Redesigning a nanobody against a NadR/Ttd14 AAA domain protein

The target was a NadR/Ttd14 AAA domain-containing protein from the DPANN group of archaea. Its binding site combined a helical surface with a loop near the end of the chain.

Target sequence: MYKIGLISTHGTGKTTLAYTIAGEFKKQGIKVKPIAEMATIAIERGFPINKGTTLEAQGWIFHTQSSLELEAEMYNYEVCICDRTVFDNFVYMINSLGEQKEYLEMVLGHMKLHPYNKLYLIPITNDEKELQEDGVRDTDLNFQRQIDIKLRNLLQDLKIEYIELPKPKSKDTLRQEWTKLIIENTLKDLGRKTLFDFDNKQDL

Starting nanobody: QVQLQESGGGLVQAGGSLRLSCAASGNSIINWSLGWYRQAPGKEREFVAGIYDVLTEYADSVKGRFTISRDNAKNTVYLQMNSLKPEDTAVYYCAALDFKLSKTYWGQGTQVTVSS

Backbone model:
Amino acid sequence: MYKIGLISTHGTGKTTLAYTIAGEFKKQGIKVKPIAEMATIAIERGFPINKGTTLEAQGWIFHTQSSLELEAEMYNYEVCICDRTVFDNFVYMINSLGEQKEYLEMVLGHMKLHPYNKLYLIPITNDEKELQEDGVRDTDLNFQRQIDIKLRNLLQDLKIEYIELPKPKSKDTLRQEWTKLIIENTLKDLGRKTLFDFDNKQDL
Amino acid sequence: QVQLQESGGGLVQAGGSLRLSCAASGNSIINWSLGWYRQAPGKEREFVAGIYDVLTEYADSVKGRFTISRDNAKNTVYLQMNSLKPEDTAVYYCAALDFKLSKTYWGQGTQVTVSS
């Protein structure tokens, strides 16, 4: 199974990107599994994920993410698209609870045994002035930036390979440019025709 | 099975414009990649432009001058060619890629001739 990990701080449009890519692969006849963000499911169950979070709540996020990725492998999906990974979920865990050596070992163990074929880092593209006019407080923007910094520092310190998505030329093409990049890379790695690989001179 | 029919080729002076059309019949092409290739005399066929949904790609030689578009209701793809140059003279072929079958269908081509 080809496993794609989308990693980022919150508020980057990651979920929309994940389901857009899954939809395009399904149209191409690829058996694809999107894995939803575990923090969303935890909230629905009444688990605290930020203020008042616990080691058990964050542990549940890790183990559930890991379990669903293994389940997708058992169902023979060609492609799995993860809306977060065990890695960026771990960044939120340590941001809330501090150092977690044993969970770091489990995260690295999972990534070694069941690797993501590609990790894509989604950059912050928000206009701070526009978001402040929409009622987003400075403390919310600071939290977003703090997670982004921690995520990037930990990727570097652990020497985890990733692809940072390029900032798009405009907000109107944001999802299209990233969708094209991820689909093209995935099709190439699967040995399939890429989106614009029409030319077969022998068919003429 | 799909059949592709190009139209809109012809003779045009340098700096002029043409719009090529490619109508598909026999099946819907809505979920397919669509493209234009061209072949000049004594040269290999080369990629010009492609479209998949709203995603586009252009050869460097045509960026900013050519625009690919599609009309799903008419099952048709277009190539708007502006600021034409003598080196754009070629037979232009429409292509459609069915991803489920990994099969490319080709039109018969339409001649574009750009005179100085």
């Amino acid at each position: 199974m080809y496993k794609i990990g989308l990693i980022s701080t919150h508020g980057t449009g990651k979920t929309t990107l994940a389901y857009t890519i899954a939809g395009e692969f399904k149209k191409q006849g690829i058996k694809v599994k999107p894995i939803a963000e575990m923090a969303t499911i935890a909230i629905e169950r009444g688990f605290p994920i930020n203020k008042g979070t616990t080691l058990e709540a964050q542990g549940w996020i890790f183990h559930t993410q890991s379990s669903l990725e293994l389940e997708a492998e058992m169902y023979n999906y060609e492609v799995c698209i993860c809306d977060r990974t065990v890695f960026d979920n771990f960044v939120y865990m340590i941001n809330s609870l501090g150092e977690q050596k044993e969970y770091l070992e489990m995260v690295l163990g999972h990534m070694k045994l069941h690797p993501y074929n590609k990790l894509y880092l989604i950059p912050i593209t928000n206009d701070e002035k526009e978001l402040q006019e929409d009622g987003v407080r400075d403390t919310d923007l600071n939290f977003q930036r703090q997670i982004d910094i921690k995520l990037r520092n930990l990727l570097q310190d652990l020497k985890i390979e990733y692809i940072e998505l390029p900032k798009p030329k405009s907000k109107d093409t944001l999802r299209q440019e990233w969708t094209k990049l991820i689909i093209e890379n995935t099709l190439k790695d699967l040995g399939r025709k890429t989106l614009f690989d029409f030319d077969n001179k022998q068919d003429l | 099975q799909v059949q592709l029919q190009e139209s809109g080729g012809g003779l045009v002076q340098a700096g002029g414009s043409l719009r090529l059309s490619c109508a598909a019949s026999g099946n819907s092409i809505i979920n397919w990649s669509l493209g234009w290739y061209r072949q000049a005399p004594g040269k290999e066929r080369e990629f010009v432009a492609g479209i998949y949904d709203v995603l586009t790609e252009y050869a460097d030689s045509v960026k900013g001058r050519f625009t690919i578009s599609r009309d799903n209701a008419k099952n048709t793809v277009y190539l708007q060619m502006n600021s034409l140059k003598p080196e754009d003279t070629a037979v232009y072929y429409c292509a459609a890629l069915d991803f489920k079958l990994s099969k490319t269908y080709w039109g018969q081509g339409t001649q574009v001739t750009v005179s100085s």

Every structure and effect on binding described here was computed rather than measured. Numbering runs sequentially along each chain, with no antibody scheme, and residues are the binder's unless marked as the target's. Each round modified the best design so far, called the working design.

1. Predicted binding with Gly50 to Ser, Asp53 to Glu and Val54 to Ile was far weaker than for the starting design. In CDR2, Gly50 had grazed target Phe196, Asp53 had sat near the like-charged target Glu24, and Val54 had rested against target Gln176. All three replacements added bulk, so crowding was plausible, but the variant could not be placed reliably.

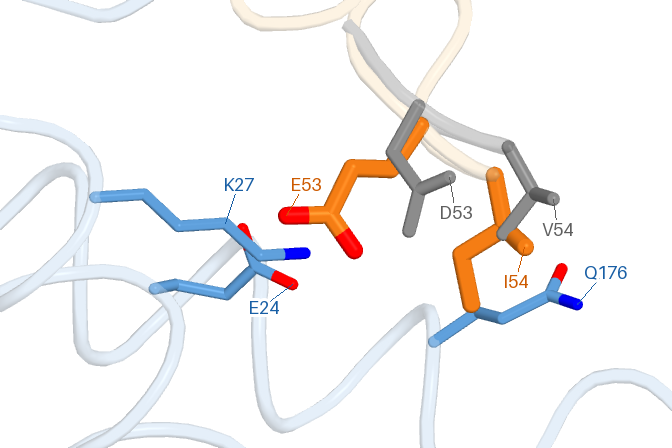
Asp53 to Glu and Val54 to Ile overlaid on the earlier pose, with old side chains gray, new ones orange, and target Glu24, Lys27 and Gln176 blue. These views use one predicted model apiece and draw its polar contacts as dashes; the text goes by what most predictions agree on, which may be fewer bonds.

2. With Ser33 to Lys and Asp53 to Arg, the binder was predicted to bind far less tightly. Ser33 in CDR1 had hydrogen-bonded to the backbone of target Leu195 and touched target Phe198. Arginine might have complemented target Glu24, while lysine may have been too long for serine's space, but no dependable pose emerged to check either idea.

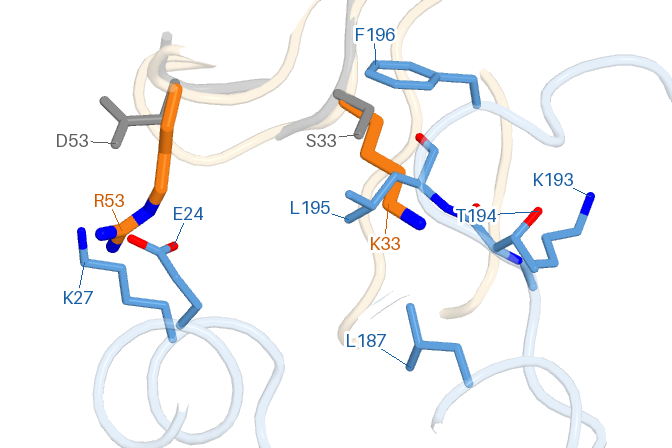
Ser33 to Lys and Asp53 to Arg overlaid on the earlier pose, near target Glu24, Lys27 and Leu195.

3. The modelled complex bearing Leu55 to Gln and Ala96 to Phe was far looser, its geometry uncertain. Leu55 had lain against target Gln176 and Lys180, and Ala96 had skimmed target Phe198. Either lost hydrophobic packing or an oversized ring could have been responsible.

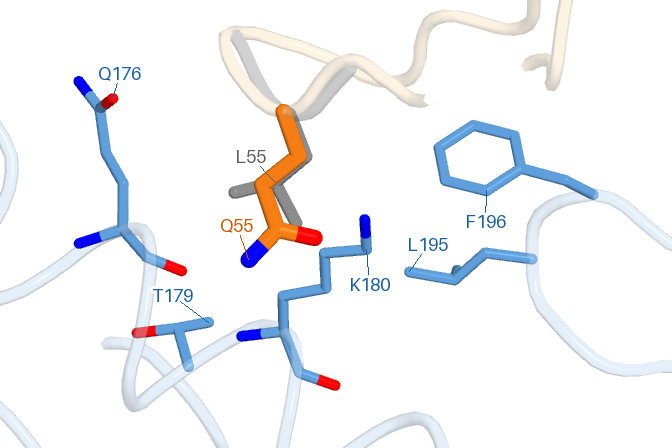
Leu55 to Gln overlaid on the earlier pose, near target Gln176, Thr179 and Lys180.

4. The binder received Trp32 to Met, Ser33 to Ala and Val54 to Gly, and its predicted affinity fell. Neither residue at position 32 made steady target contact. Ala33 still touched target Phe198 but lacked the hydroxyl that had bonded to target Leu195, while Gly54 hardly reached target Gln176. Their separate costs remained unknown.

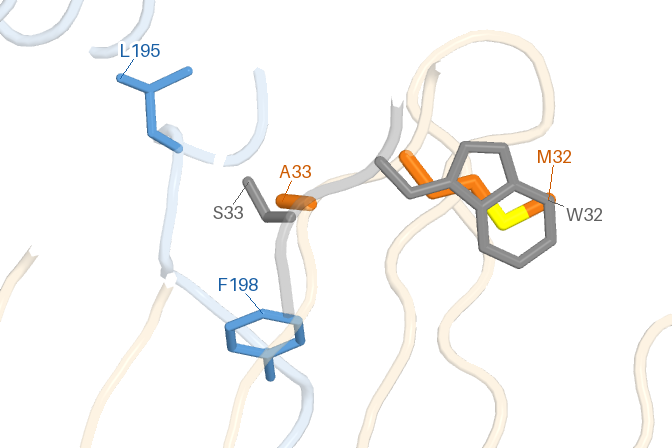
Ser33 to Ala and Trp32 to Met, with target Leu195 and Phe198.

5. Computed binding strength for Tyr52 to Val, Glu57 to Phe and Phe99 to Asn was far below the working design's. Tyr52 had contacted target Glu24, Leu195 and Phe196, Glu57 had formed a salt bridge with target Lys180, and Phe99 had covered target Gln28 and Leu195. No convincing pose remained, perhaps because aromatic packing and charge pairing went together.

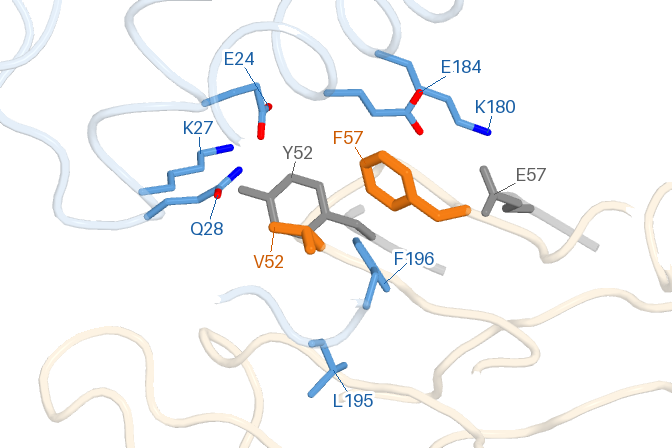
Tyr52 to Val and Glu57 to Phe, with target Glu24, Lys180, Leu195 and Phe196.

6. With Leu97 to Arg in CDR3, the binder was predicted to bind about as tightly. Arginine preserved leucine's packing against target Lys193 and Phe198 and added a hydrogen bond to the backbone of target Thr194. However, target Phe198 lost its contact with Phe47 and its backbone hydrogen bond with Thr104. These effects apparently cancelled, and Leu97 stayed.

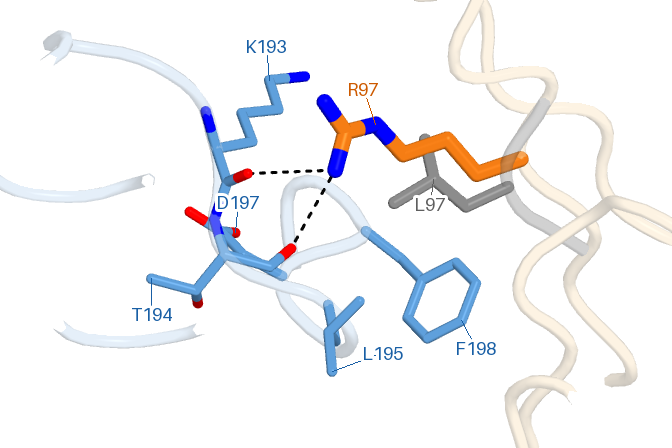
Leu97 to Arg, with target Lys193, Thr194 and Phe198.

7. The complex bearing Leu97 to Lys was predicted to be looser. Lysine bonded to the backbone of target Thr194 and Asp197 and still touched target Phe198. It incurred the same losses elsewhere as arginine, and also gave up packing against target Lys193, which may have tipped the balance.

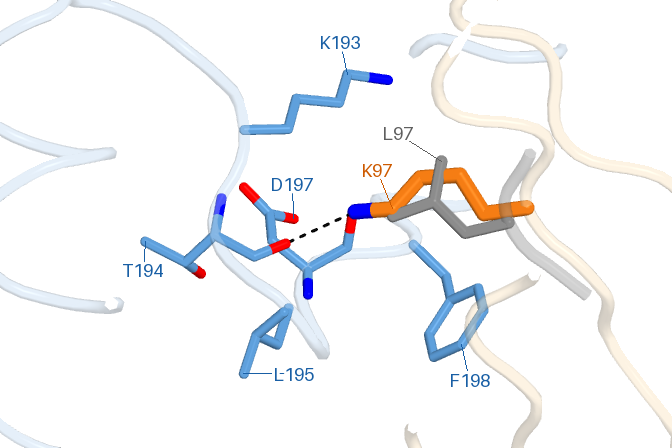
Leu97 to Lys, with target Lys193, Thr194, Asp197 and Phe198.

8. The replacements were Ser33 to Ala and Tyr52 to Phe, and predicted affinity rose. Removing the hydroxyls cost the hydrogen bonds to target Leu195 and Glu24, but both positions kept their packing, and Phe52 also reached target Lys27 and Gln28. Asp53 gained contact with target Lys27, while Phe47 parted from target Phe198. Broader packing plausibly outweighed the losses, though neither replacement was tested alone. Both entered the working design.

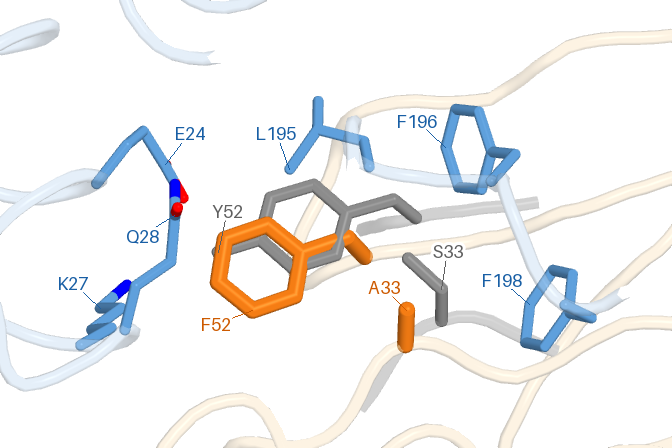
Tyr52 to Phe and Ser33 to Ala, with target Glu24, Lys27, Gln28, Leu195 and Phe198.

9. Modelled binding for Asn31 to Gly and Gly35 to Arg was far weaker, with no trustworthy pose. The original residues had only brushed target Lys27 and Phe198, respectively. Light contact need not mean spare room, and arginine may have intruded where the target's ring sat.

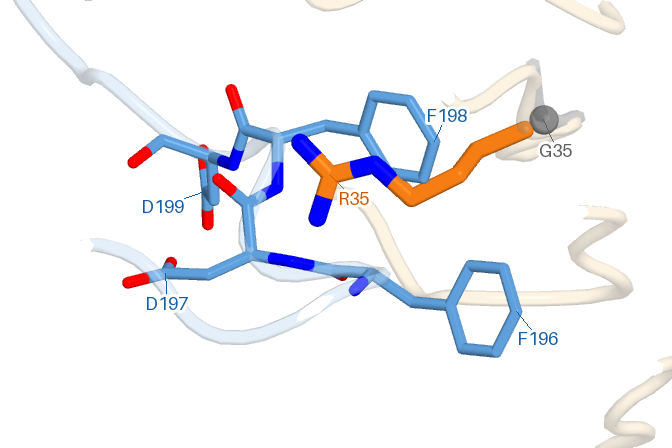
Gly35 to Arg overlaid on the earlier pose, near target Phe196, Asp197 and Phe198.

10. With Glu57 to Tyr alone, the binder was expected to bind far less tightly. Tyrosine touched target Lys180 and Phe196 but could not reproduce glutamate's salt bridge. Phe52 also lost target Phe196, while target Phe198 lost Ala33's packing and Thr104's hydrogen bond. This suggested that the charge pair helped seat the wider interface.

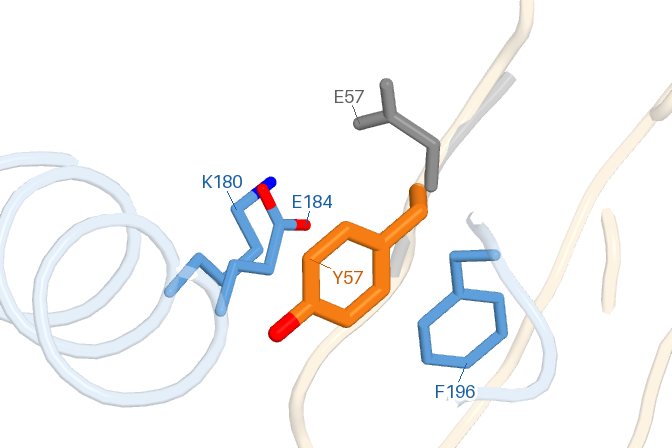
Glu57 to Tyr, with target Lys180, Glu184 and Phe196.

11. The computed complex bearing Ala33 to Ile, Leu34 to Tyr and Glu57 to Ser was far looser and had no reliable arrangement. Ala33 had nestled against target Phe198, which Leu34 scarcely touched. Larger residues may have distorted that region, although removing the salt bridge to target Lys180 might have been enough.

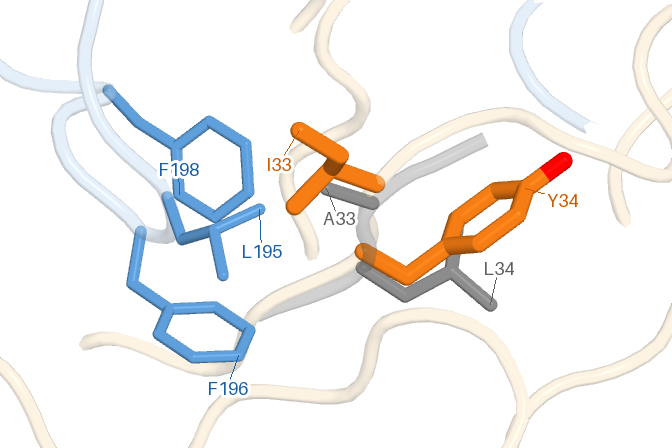
Ala33 to Ile and Leu34 to Tyr, with target Leu195, Phe196 and Phe198.

12. The binder received Phe52 to Leu, and its predicted affinity fell. Leucine retained target Leu195 and Phe196 but lost target Glu24, Lys27 and Gln28, and Asp53 slipped off target Lys27. Spanning helix and loop apparently took the larger, flat ring.

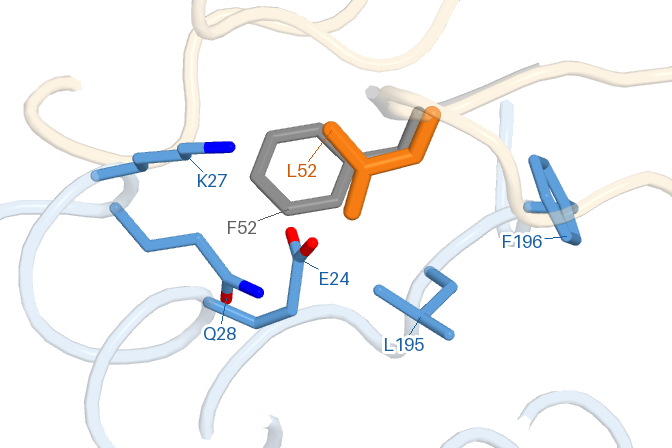
Phe52 to Leu, with target Glu24, Lys27, Gln28, Leu195 and Phe196.

13. Predicted binding strength for Val54 to Thr was about level with the working design. These similarly shaped residues both merely skirted target Glu24 and Gln176, so the added hydroxyl probably had little to do. Val54 stayed.

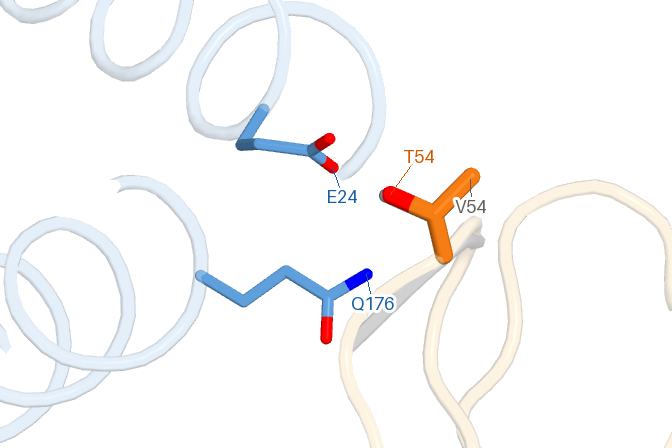
Val54 to Thr, with target Glu24 and Gln176.

14. With Leu97 to Arg, now alongside Ala33 and Phe52, the binder was predicted to bind more tightly. Arginine again kept the packing against target Lys193 and Phe198, and bonded to the backbone of target Leu195 as well as Thr194. Unlike in round 6, nothing was lost elsewhere, so its value seemed to depend on its neighbours. Arg97 was carried forward.

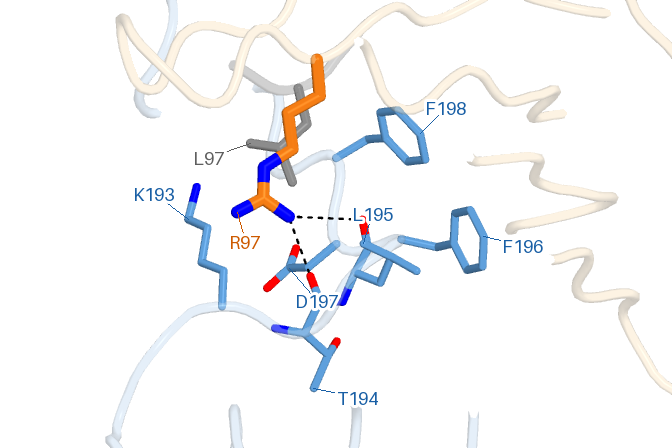
Leu97 to Arg, with target Lys193, Thr194, Leu195 and Phe198.

15. The modelled complex bearing Asp53 to Ser, Val54 to Thr and Ser102 to Asp was tighter. Asp53 had paired with target Lys27 but sat near the negative target Glu24. Neutral serine hydrogen-bonded to both, presumably relieving repulsion. Ser102 had hardly touched target Asp203, whereas Asp102 formed a salt bridge with target Lys193. Thr54 met target Gln176 more lightly than valine had, and Arg97 lost its bond to target Leu195. All three replacements were kept, their individual contributions unresolved.

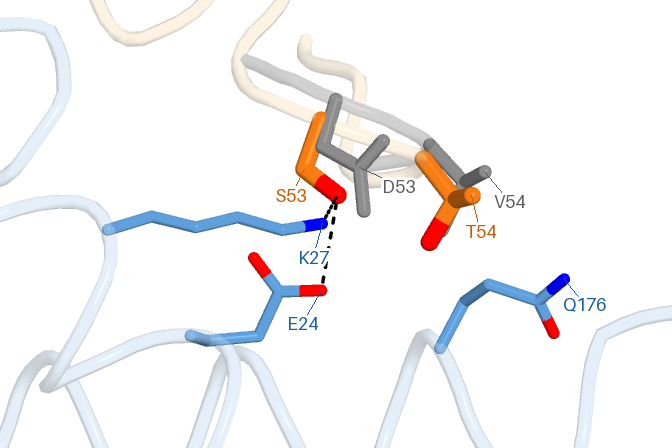
Asp53 to Ser and Val54 to Thr, with target Glu24, Lys27 and Gln176.

The best design came from round 15 and carried Ala33, Phe52, Ser53, Thr54, Arg97 and Asp102. It had a confidently modelled interface and far stronger predicted binding than the start.

Final nanobody: QVQLQESGGGLVQAGGSLRLSCAASGNSIINWALGWYRQAPGKEREFVAGIFSTLTEYADSVKGRFTISRDNAKNTVYLQMNSLKPEDTAVYYCAARDFKLDKTYWGQGTQVTVSS

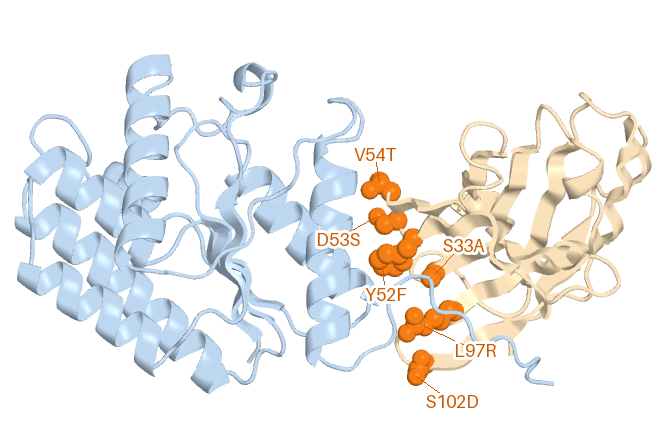
The final complex, with the target pale blue, the binder pale orange and the changed side chains as orange spheres.

Overall, the predictions favored a hydrophobic cradle for the target's loop. Ala33, Tyr37, Ala95, Arg97, Thr104 and Trp106 surrounded target Phe198, Phe47 met target Phe196, and the rings of Phe52 and Phe99 linked target Leu195 to the neighbouring helix. Around that core, they favored an acid at 57 for target Lys180 and, given Ala33 and Phe52, arginine at 97 for both packing and backbone bonding. A small neutral polar residue at 53 and an acid at 102 were supported jointly, while 54 accepted valine or threonine.

The predictions argued against leucine at 52, lysine at 97 and giving up Glu57. Less certainly, since those replacements came in groups, they also disfavored bulky residues at 33, 35 and 96 or anything larger than glycine at 50, where the target's loop appeared to need room.